The surface covered by the binder was a patch of β-strand residues and adjoining loops on a DUF2188 domain-containing protein from Rhodococcus. It offered small nonpolar side chains, histidines, positively charged arginines and exposed backbone. The binder was an antibody Fv, whose heavy and light chain variable domains are called HC and LC here, with residues numbered sequentially along each chain. All structures and binding effects came from computation, and none was measured.

Target sequence: MSRKAIHVVPSADGWAARRPNAQRSSGNASTQAEAMKIARRVLGNDGGGEMRIHRPNGQMRAADTIAPGNDPRKSKG

Starting design: VH: EVQLVESGGNLVQPGGSLRLSCEVSGFTVSSYAMSWVRQAPGQGLEWLSIIYPYGDTNYAESVKDRFTISRPDSKNTLYLQMNSLRAEDTGTYFCARGLSEYRNTMAVWGQGTTVTVSS VL: DIQMTQSPSSLSASVGDRVTITCQASQDIDDDLNWYQQKPGKAPKLLIYGASNLQTGVSSKFSGSGSGTHFTLTISSLQPEDIATYYCQQDNDRPWSFGGGTKVEIK

Predicted starting complex, target first:
């Protein structure tokens, strides 16, 4: 089963959690940390997946594995 | 082939308005981050604005509230609406495309269009 | 805002010389530094992104190094077609900013 993903990317008002090719964000926040919390919640509620965190220039700096409804501390790489 | 062509540069009085266009070919304008950069005569480069593939925008403080970046999906063209122009807005204006869908580094540039703000 | 200080502001060198241009950031920008070449009357051309990555189609005579606050662009063997102004630019934090440029000439 392919992993689902959410990107944490720059937005006009700070940061956004966005699924690939989504017209609307899954949520916006003023800080990257808050956008990451949104991404974790959405992925956890949708069977888990990968949170992809970007620098302001778009370079991906990290990817975290999110378990379904669980603590995302486990690293998958 | 990827190509960006700016137009709309002109002579305008202080307080006036101009709309610059950047017609693109070889790619879809909404698939990449797009930026405007200007260069005053004999001087360096100044980043002005970006529009991301997902539609969000950002501006340099010097042009915030006076300039608006846009890219109507039906035209495959990037625009810069410039209002309340000042003498210091004089320069050559370039549009630039990001390196890839996610990497916004300004990789492909147009030839520029010249704006002169003078009474 | 992040200030980029470039040195020297100009230089003159002989054909075949190795040329080094430096760029200093006012704060740690990791490796989020790009190098551009601009020939007179032309648009900038991306040479190096992310401090050391050579852009597709750019000659390997160009190389970049550095991280944190100190960065260099090296031209291994200067040729007449390399006469240009070179700019560093950071994209670590908005607003993006450019260095003041280095004008390179052949003596």
């Amino acid at each position: 089963m392919s992993r689902k993903a959410i990107h944490v990317v720059p937005s006009a008002d700070g940061w956004a959690a966005r699924r690939p090719n989504a017209q609307r964000s899954s949520g916006n926040a003023s800080t990257q940390a808050e956008a990451m919390k949104i991404a974790r919640r959405v992925l956890g509620n949708d069977g888990g997946g990968e949170m992809r965190i970007h620098r302001p220039n778009g370079q991906m700096r990290a990817a975290d594995t999110i378990a379904p409804g669980n603590d995302p501390r486990k690293s998958k790489g | 082939e990827v190509q960006l062509v700016e137009s709309g540069g002109n002579l305008v009085q202080p307080g006036g308005s101009l709309r610059l266009s950047c017609e693109v070919s070889g790619f879809t304008v909404s698939s990449y981050a797009m930026s405007w950069v200007r260069q005053a005569p004999g001087q360096g480069l100044e980043w002005l604005s970006i529009i991301y593939p997902y539609g969000d925008t950002n501006y340099a403080e010097s042009v915030k509230d006076r300039f608006t970046i846009s890219r109507p999906d039906s035209k495959n063209t990037l625009y810069l609406q410039m209002n309340s122009l000042r003498a210091e807005d004089t320069g050559t204006y370039f549009c630039a495309r990001g390196l890839s869908e996610y990497r916004n580094t300004m990789a492909v540039w147009g030839q520029g269009t010249t704006v002169t703000v003078s009474s | 805002d992040i200030q980029m200080t470039q040195s020297p502001s100009s230089l003159s060198a002989s054909v075949g010389d190795r040329v080094t241009i430096t760029c200093q950031a006012s704060q740690d920008i990791d490796d989020d530094l790009n190098w551009y070449q601009q020939k007179p009357g032309k648009a900038p051309k991306l040479l190096i992104y992310g401090a050391s990555n050579l852009q597709t189609g750019v000659s390997s005579k160009f190389s970049g190094s550095g991280s944190g606050t100190h960065f260099t662009l090296t031209i291994s063997s200067l040729q007449p077609e390399d006469i240009a102004t070179y700019y560093c630019q950071q994209d670590n934090d908005r607003p993006w900013s450019f260095g003041g440029g280095t004008k390179v000439e052949i003596k």

In the starting model, HC CDR-H2 lay against target residues Val9 to Ala12 and Arg18, while CDR-H3 reached target His7, His54, Asn57 and Gln59. The LC loops gathered mainly around target Arg55, Pro56 and Asn57. Each round introduced one mutation into the baseline, the best design up to that point, which was replaced only when a variant surpassed it.

Round 1 tested LC p.Asp31Trp in CDR-L1. As long as it was included, the binder was predicted to underperform the baseline by a wide margin. The aspartate had formed a salt bridge with target Arg55, whereas the tryptophan variant could not be placed on the target with confidence. A bulky neutral ring was presumably a poor substitute for a negative charge beside this arginine.

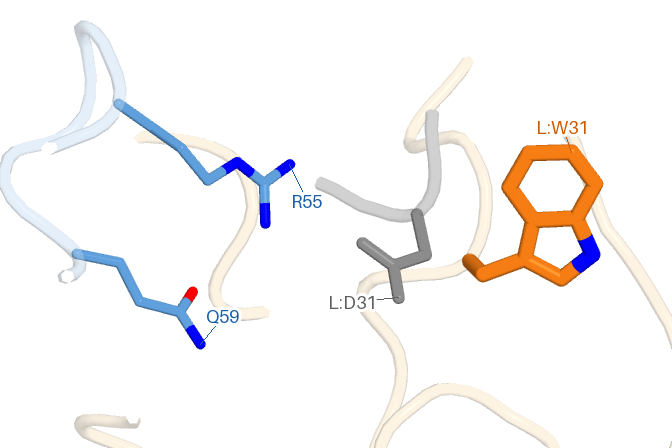
LC p.Asp31Trp near target Arg55 and Gln59, with the old side chain gray, the new one orange and target residues blue, as in all the close-ups. Here and below, any dashes link polar atoms that lie close in one sampled model; only those that persist from model to model count as bonds in the text.

In round 2, LC p.Asp93Asn in CDR-L3 was expected to strengthen the complex with the target. The aspartate had made no consistent contact, and the asparagine only grazed target Pro56, so the contacts explained little. Removing an unpaired charge at the rim of the interface, while keeping the side chain's shape, may have helped. This variant became the baseline.

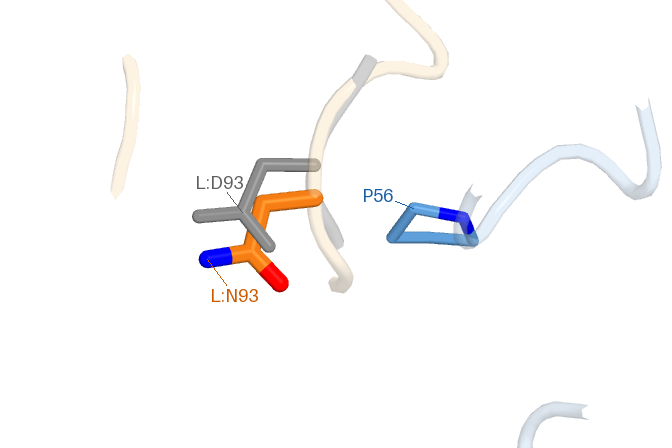
LC p.Asp93Asn beside target Pro56.

The HC p.Tyr54Val variant of round 3 was predicted to bind the target far less tightly than the baseline. This CDR-H2 tyrosine had rested against target Val9 and Arg18 and hydrogen-bonded to the backbone of target Pro10. With valine, no reliable binding arrangement emerged. A short, branched side chain probably could not span the same surface, and it had no hydroxyl to offer.

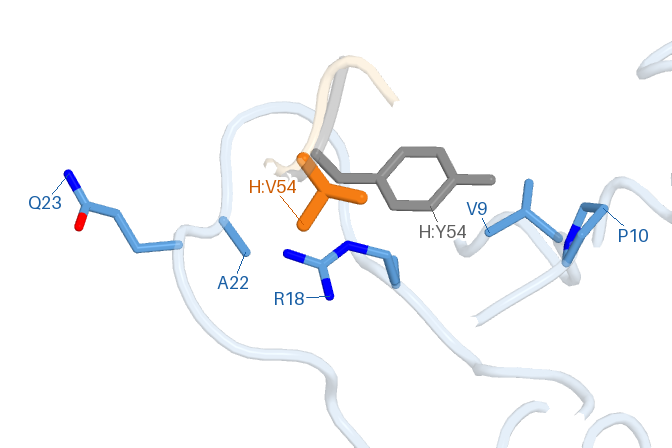
HC p.Tyr54Val laid onto the earlier design's pose, with target Val9, Pro10 and Arg18.

When LC p.Asp32Glu was introduced into CDR-L1 in round 4, modelled binding declined sharply. The aspartate had combined a salt bridge to target Arg55 with a hydrogen bond to target Asn57. Glutamate kept the salt bridge and lay against the arginine, but lost the hydrogen bond, and the backbone of LC Asp91 also lost its bond to target Asn57. Charge alone therefore seemed insufficient, with the extra methylene likely disturbing a closely fitted polar network.

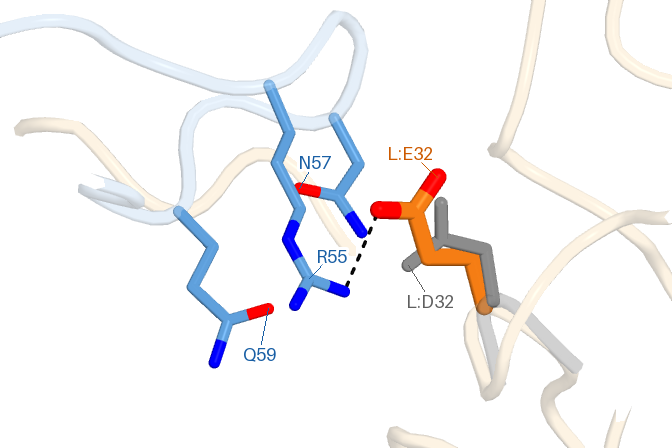
LC p.Asp32Glu with target Arg55, Asn57 and Gln59.

Round 5 examined HC p.Tyr54Asp, and a binder carrying it was predicted to fall far short of the baseline. The tyrosine's contacts with target Val9, Pro10 and Arg18 gave way to an uncertain placement. Although a carboxylate might in principle pair with target Arg18, HC Asp56 already did so in the starting model, and a small charged group could hardly reproduce the packing of a ring.

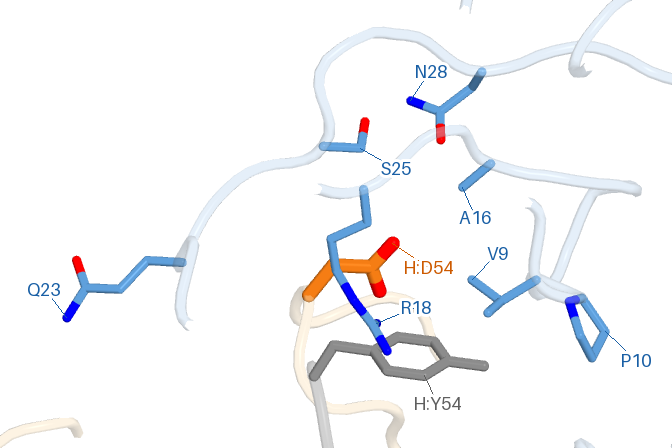
HC p.Tyr54Asp among target residues including Val9, Pro10 and Arg18.

In round 6, HC p.Tyr54Arg was expected to weaken the complex greatly, and the model settled on no dependable orientation. Arginine had ample length to replace the tyrosine, but it exchanged a rigid ring over target Val9 and Arg18 for a flexible chain. Its positive charge may also have been unwelcome next to the target's own arginine.

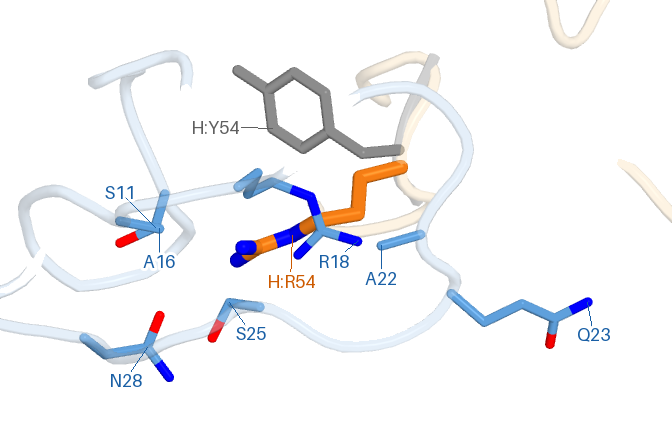
HC p.Tyr54Arg laid onto the earlier design's pose, near target Ser11, Ala16 and Arg18.

The LC p.Arg94Leu variant of round 7 was computed to bind much less tightly than the baseline. The arginine, in CDR-L3, had hydrogen-bonded to the backbone of target Ser11. A leucine side chain cannot donate such a bond, which plausibly contributed to the lack of a trustworthy docked structure.

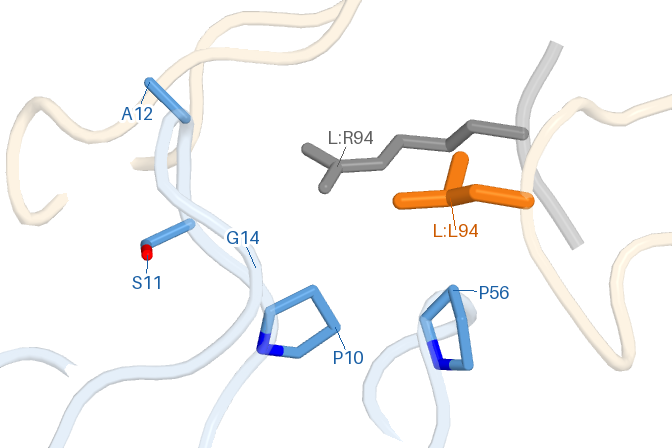
LC p.Arg94Leu near target Pro10, Ser11, Ala12 and Pro56.

When HC p.Tyr102Ser entered CDR-H3 in round 8, predicted binding fell steeply. The tyrosine had packed against target His7 and His54, while the serine variant had no well-defined position on the target. Serine retained a hydroxyl but little else, suggesting that the histidines needed a broad surface to lie against.

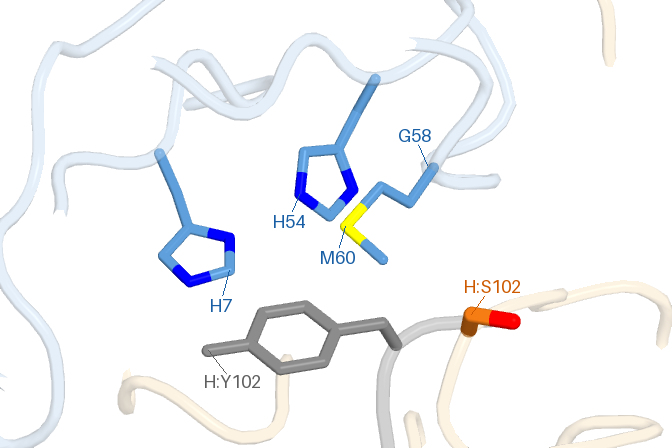
HC p.Tyr102Ser with target His7, His54, Gly58 and Met60.

In round 9, with LC p.Arg94Ser included, the binder was predicted to underperform the baseline severely. No convincing complex replaced the one in which the arginine bonded to target Ser11. Unlike leucine, serine can donate a hydrogen bond, but it was probably too short to reach the target backbone.

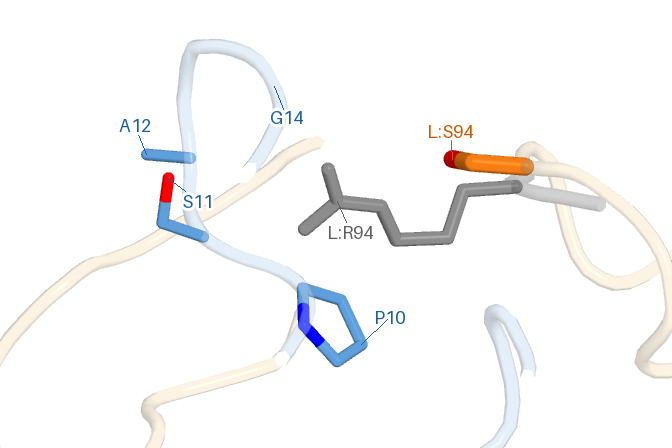
LC p.Arg94Ser near target Pro10, Ser11, Ala12 and Gly14.

LC p.Arg94Gln, in round 10, was expected to weaken the complex greatly, and it too left the binding arrangement unresolved. Even this longer polar side chain did not stand in for the arginine at target Ser11. Leucine, serine and glutamine all lack arginine's full reach and its positive charge, so either property, or both, may have mattered.

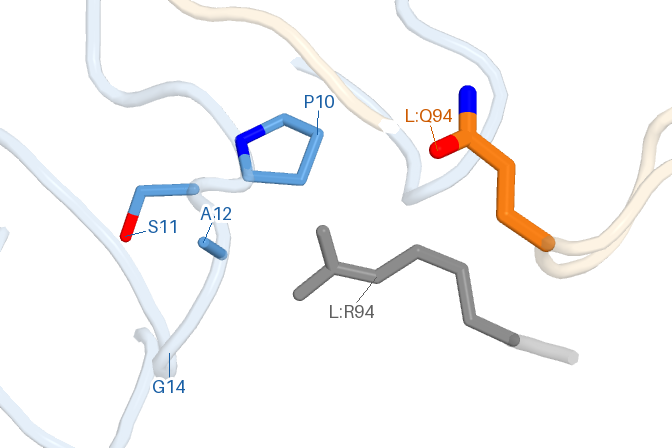
LC p.Arg94Gln near target Pro10, Ser11, Ala12 and Gly14.

The LC p.Trp96Phe variant of round 11 was predicted to bind far less tightly than the baseline. The CDR-L3 tryptophan had packed against target Pro56, which the smaller phenylalanine scarcely reached. HC Tyr102 gained a main-chain hydrogen bond with the backbone of target Gln59, but the LC Asp91 backbone lost its bond to target Asn57. The larger indole apparently seated this target loop in a way that a single ring could not.

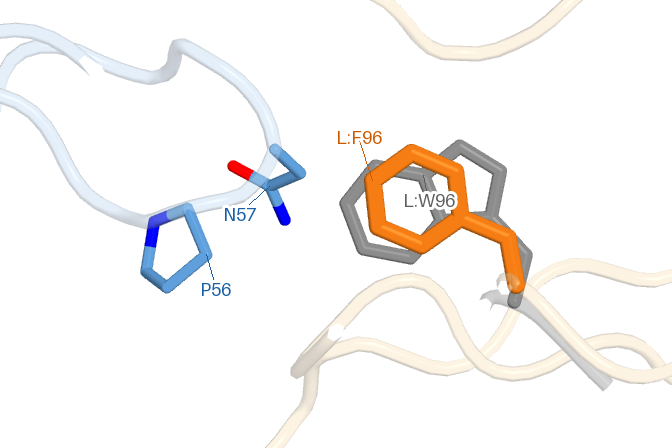
LC p.Trp96Phe with target Pro56 and Asn57.

When HC p.Arg103Tyr was introduced into CDR-H3 in round 12, modelled binding improved. Both residues packed against target Asn57 and Gln59, so no new partner accounted for the gain. A flat, relatively rigid ring may have lain more favorably on these amide side chains, and removing a positive charge may have suited an arginine-bearing surface. The mutation joined LC p.Asp93Asn in the baseline.

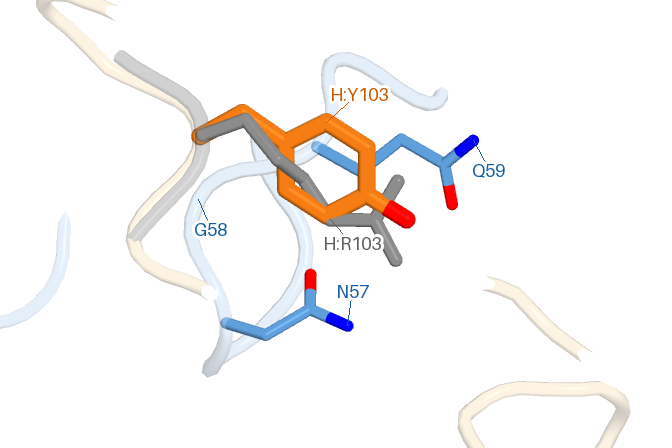
HC p.Arg103Tyr with target Asn57, Gly58 and Gln59.

Round 13 returned to HC p.Tyr54Asp on this updated baseline. As long as it was present, the binder was again predicted to do far worse. The tyrosine had still contacted target Val9, Pro10 and Arg18, and without it the placement was unreliable. The gain in CDR-H3 evidently did not offset this loss in CDR-H2.

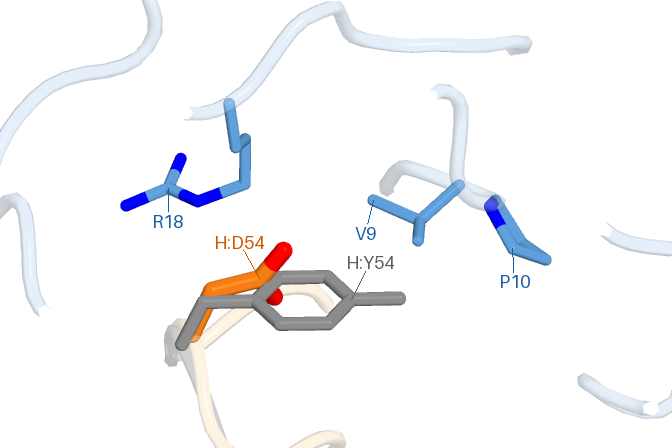
HC p.Tyr54Asp laid onto the earlier design's pose, with target Val9, Pro10 and Arg18.

In round 14, HC p.Pro53His was expected to strengthen the complex. Neither residue made lasting contact with the target, so direct interactions did not explain the result. The position lay in CDR-H2 between HC Tyr52 and HC Tyr54, and releasing proline's backbone constraint may have let these neighbors settle better. The mutation was carried forward with the earlier two.

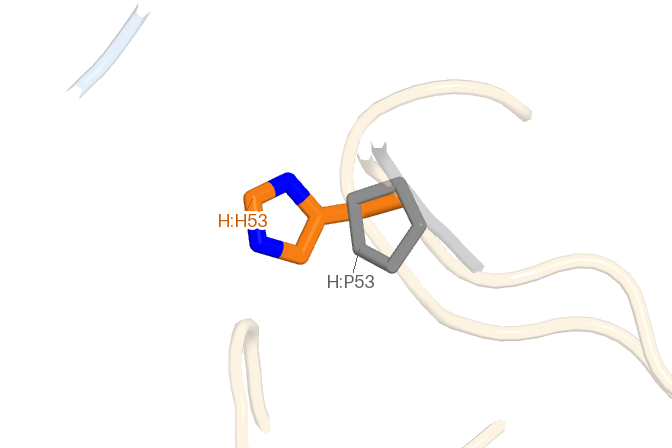
HC p.Pro53His, with no target residue close enough to be drawn.

In round 15, the HC p.Tyr54Asp variant was rebuilt with histidine next door, and was predicted to bind much less tightly than the baseline. In that baseline, the tyrosine packed against target Pro10 as well as Val9 and Arg18, and kept its bond to the Pro10 backbone. Aspartate once more yielded no credible arrangement, so its penalty held across three backgrounds.

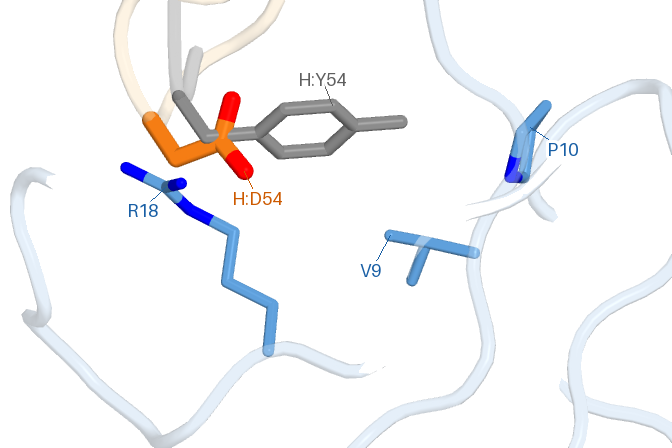
HC p.Tyr54Asp with target Val9, Pro10 and Arg18.

When HC p.Tyr102Arg was introduced in round 16, computed binding declined sharply. The tyrosine by then packed against target Val9 in addition to His7 and His54. Arginine kept the histidine contacts but lost the valine. Together with the serine result, this suggested that the site preferred a broad, neutral aromatic face, and that merely reaching the histidines was not enough.

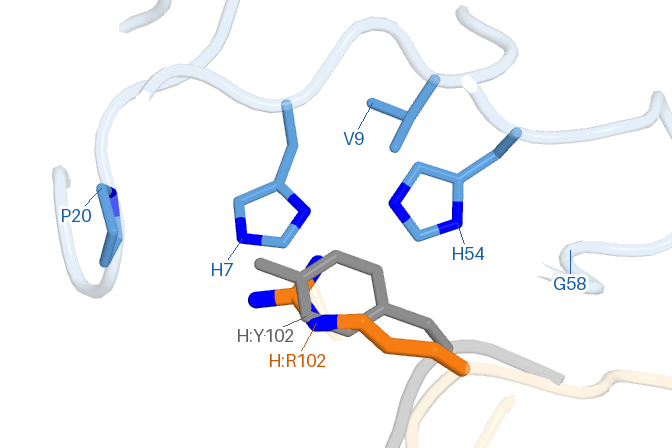
HC p.Tyr102Arg with target His7, Val9 and His54.

In round 17, a binder containing HC p.Tyr54Phe was predicted to underperform the baseline. Phenylalanine still lay against target Val9 and Arg18, but lost both the packing and the backbone hydrogen bond at target Pro10, while HC Asp56 gained contact with target Ala12. The decline was clear, though milder than with the nonaromatic replacements. Since only the hydroxyl had been removed, the ring appeared to do much of the work, with the hydroxyl adding a real contribution.

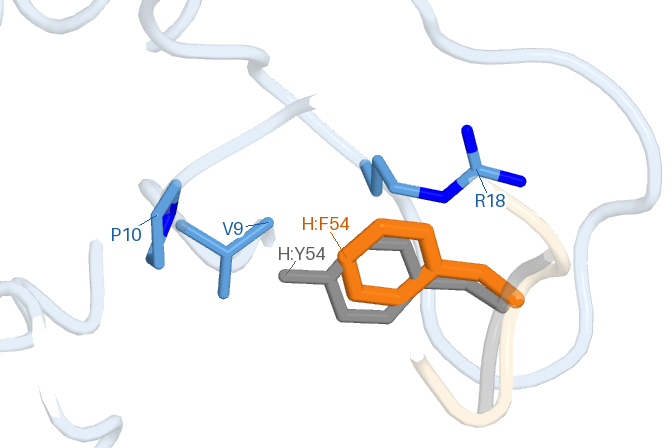
HC p.Tyr54Phe with target Val9, Pro10 and Arg18.

HC p.Tyr54Gly, in round 18, was expected to weaken the complex greatly. Of the tyrosine's contacts with target Val9, Pro10 and Arg18, only a faint touch on the arginine remained. HC Asp56 also lost its salt bridge to target Arg18, and new packing of HC Tyr103 on target Gly58 did not compensate. The ring may thus have helped to hold the arginine in place for its acidic partner.

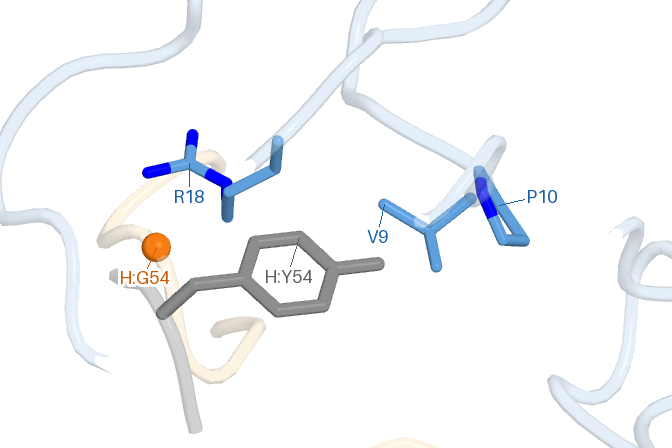
HC p.Tyr54Gly with target Val9, Pro10 and Arg18.

The best design overall was the baseline established in round 14, which combined LC p.Asp93Asn, HC p.Arg103Tyr and HC p.Pro53His. It was predicted to bind far better than the starting design, and its interface was modelled with confidence.

Final design: VH: EVQLVESGGNLVQPGGSLRLSCEVSGFTVSSYAMSWVRQAPGQGLEWLSIIYHYGDTNYAESVKDRFTISRPDSKNTLYLQMNSLRAEDTGTYFCARGLSEYYNTMAVWGQGTTVTVSS VL: DIQMTQSPSSLSASVGDRVTITCQASQDIDDDLNWYQQKPGKAPKLLIYGASNLQTGVSSKFSGSGSGTHFTLTISSLQPEDIATYYCQQDNNRPWSFGGGTKVEIK

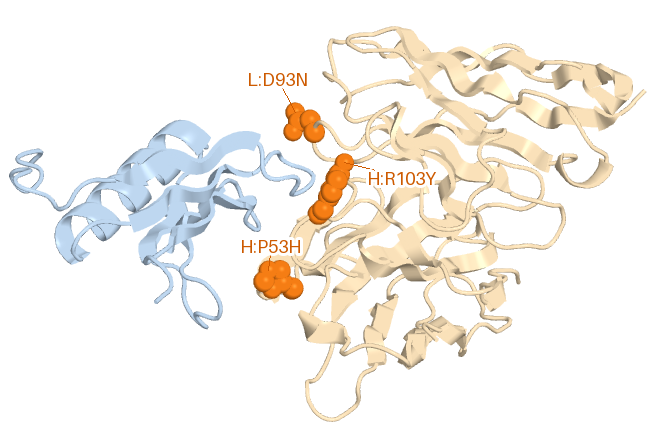
The whole final complex, with the target pale blue, the binder pale orange and the side chains that differ from the start shown as orange spheres.

Taken together, the predictions favored aromatic side chains over the target's strands. HC position 54 called for tyrosine, with its ring on target Val9 and Arg18 and its hydroxyl available to the Pro10 backbone. HC position 102 likewise favored tyrosine, against target His7, Val9 and His54. Around the target loop from Arg55 to Gln59, the preferred residues were aspartates at LC 31 and 32 facing Arg55, tryptophan at LC 96 on Pro56, and tyrosine at HC 103 on Asn57 and Gln59. LC position 94 favored arginine, reaching the backbone of target Ser11.

Other contacts in the final model were never tested by mutation. HC Tyr52 packed on target Pro10, HC Asp56 paired with target Arg18, HC Asp56 and Asn58 bonded to the backbone of target Ala12, and HC Asn104 and LC Asp91 engaged target Asn57.

The predictions argued against shrinking or charging the aromatics at HC 54 and 102, giving up the acid at LC 31, or replacing LC Arg94 with a shorter neutral residue. Even conservative exchanges, such as glutamate at LC 32 or phenylalanine at LC 96, were strongly disfavored. What they favored was keeping these closely fitted contacts while making changes that preserved existing packing, as at HC 103, or lay just beside it, as with asparagine at LC 93 and histidine at HC 53.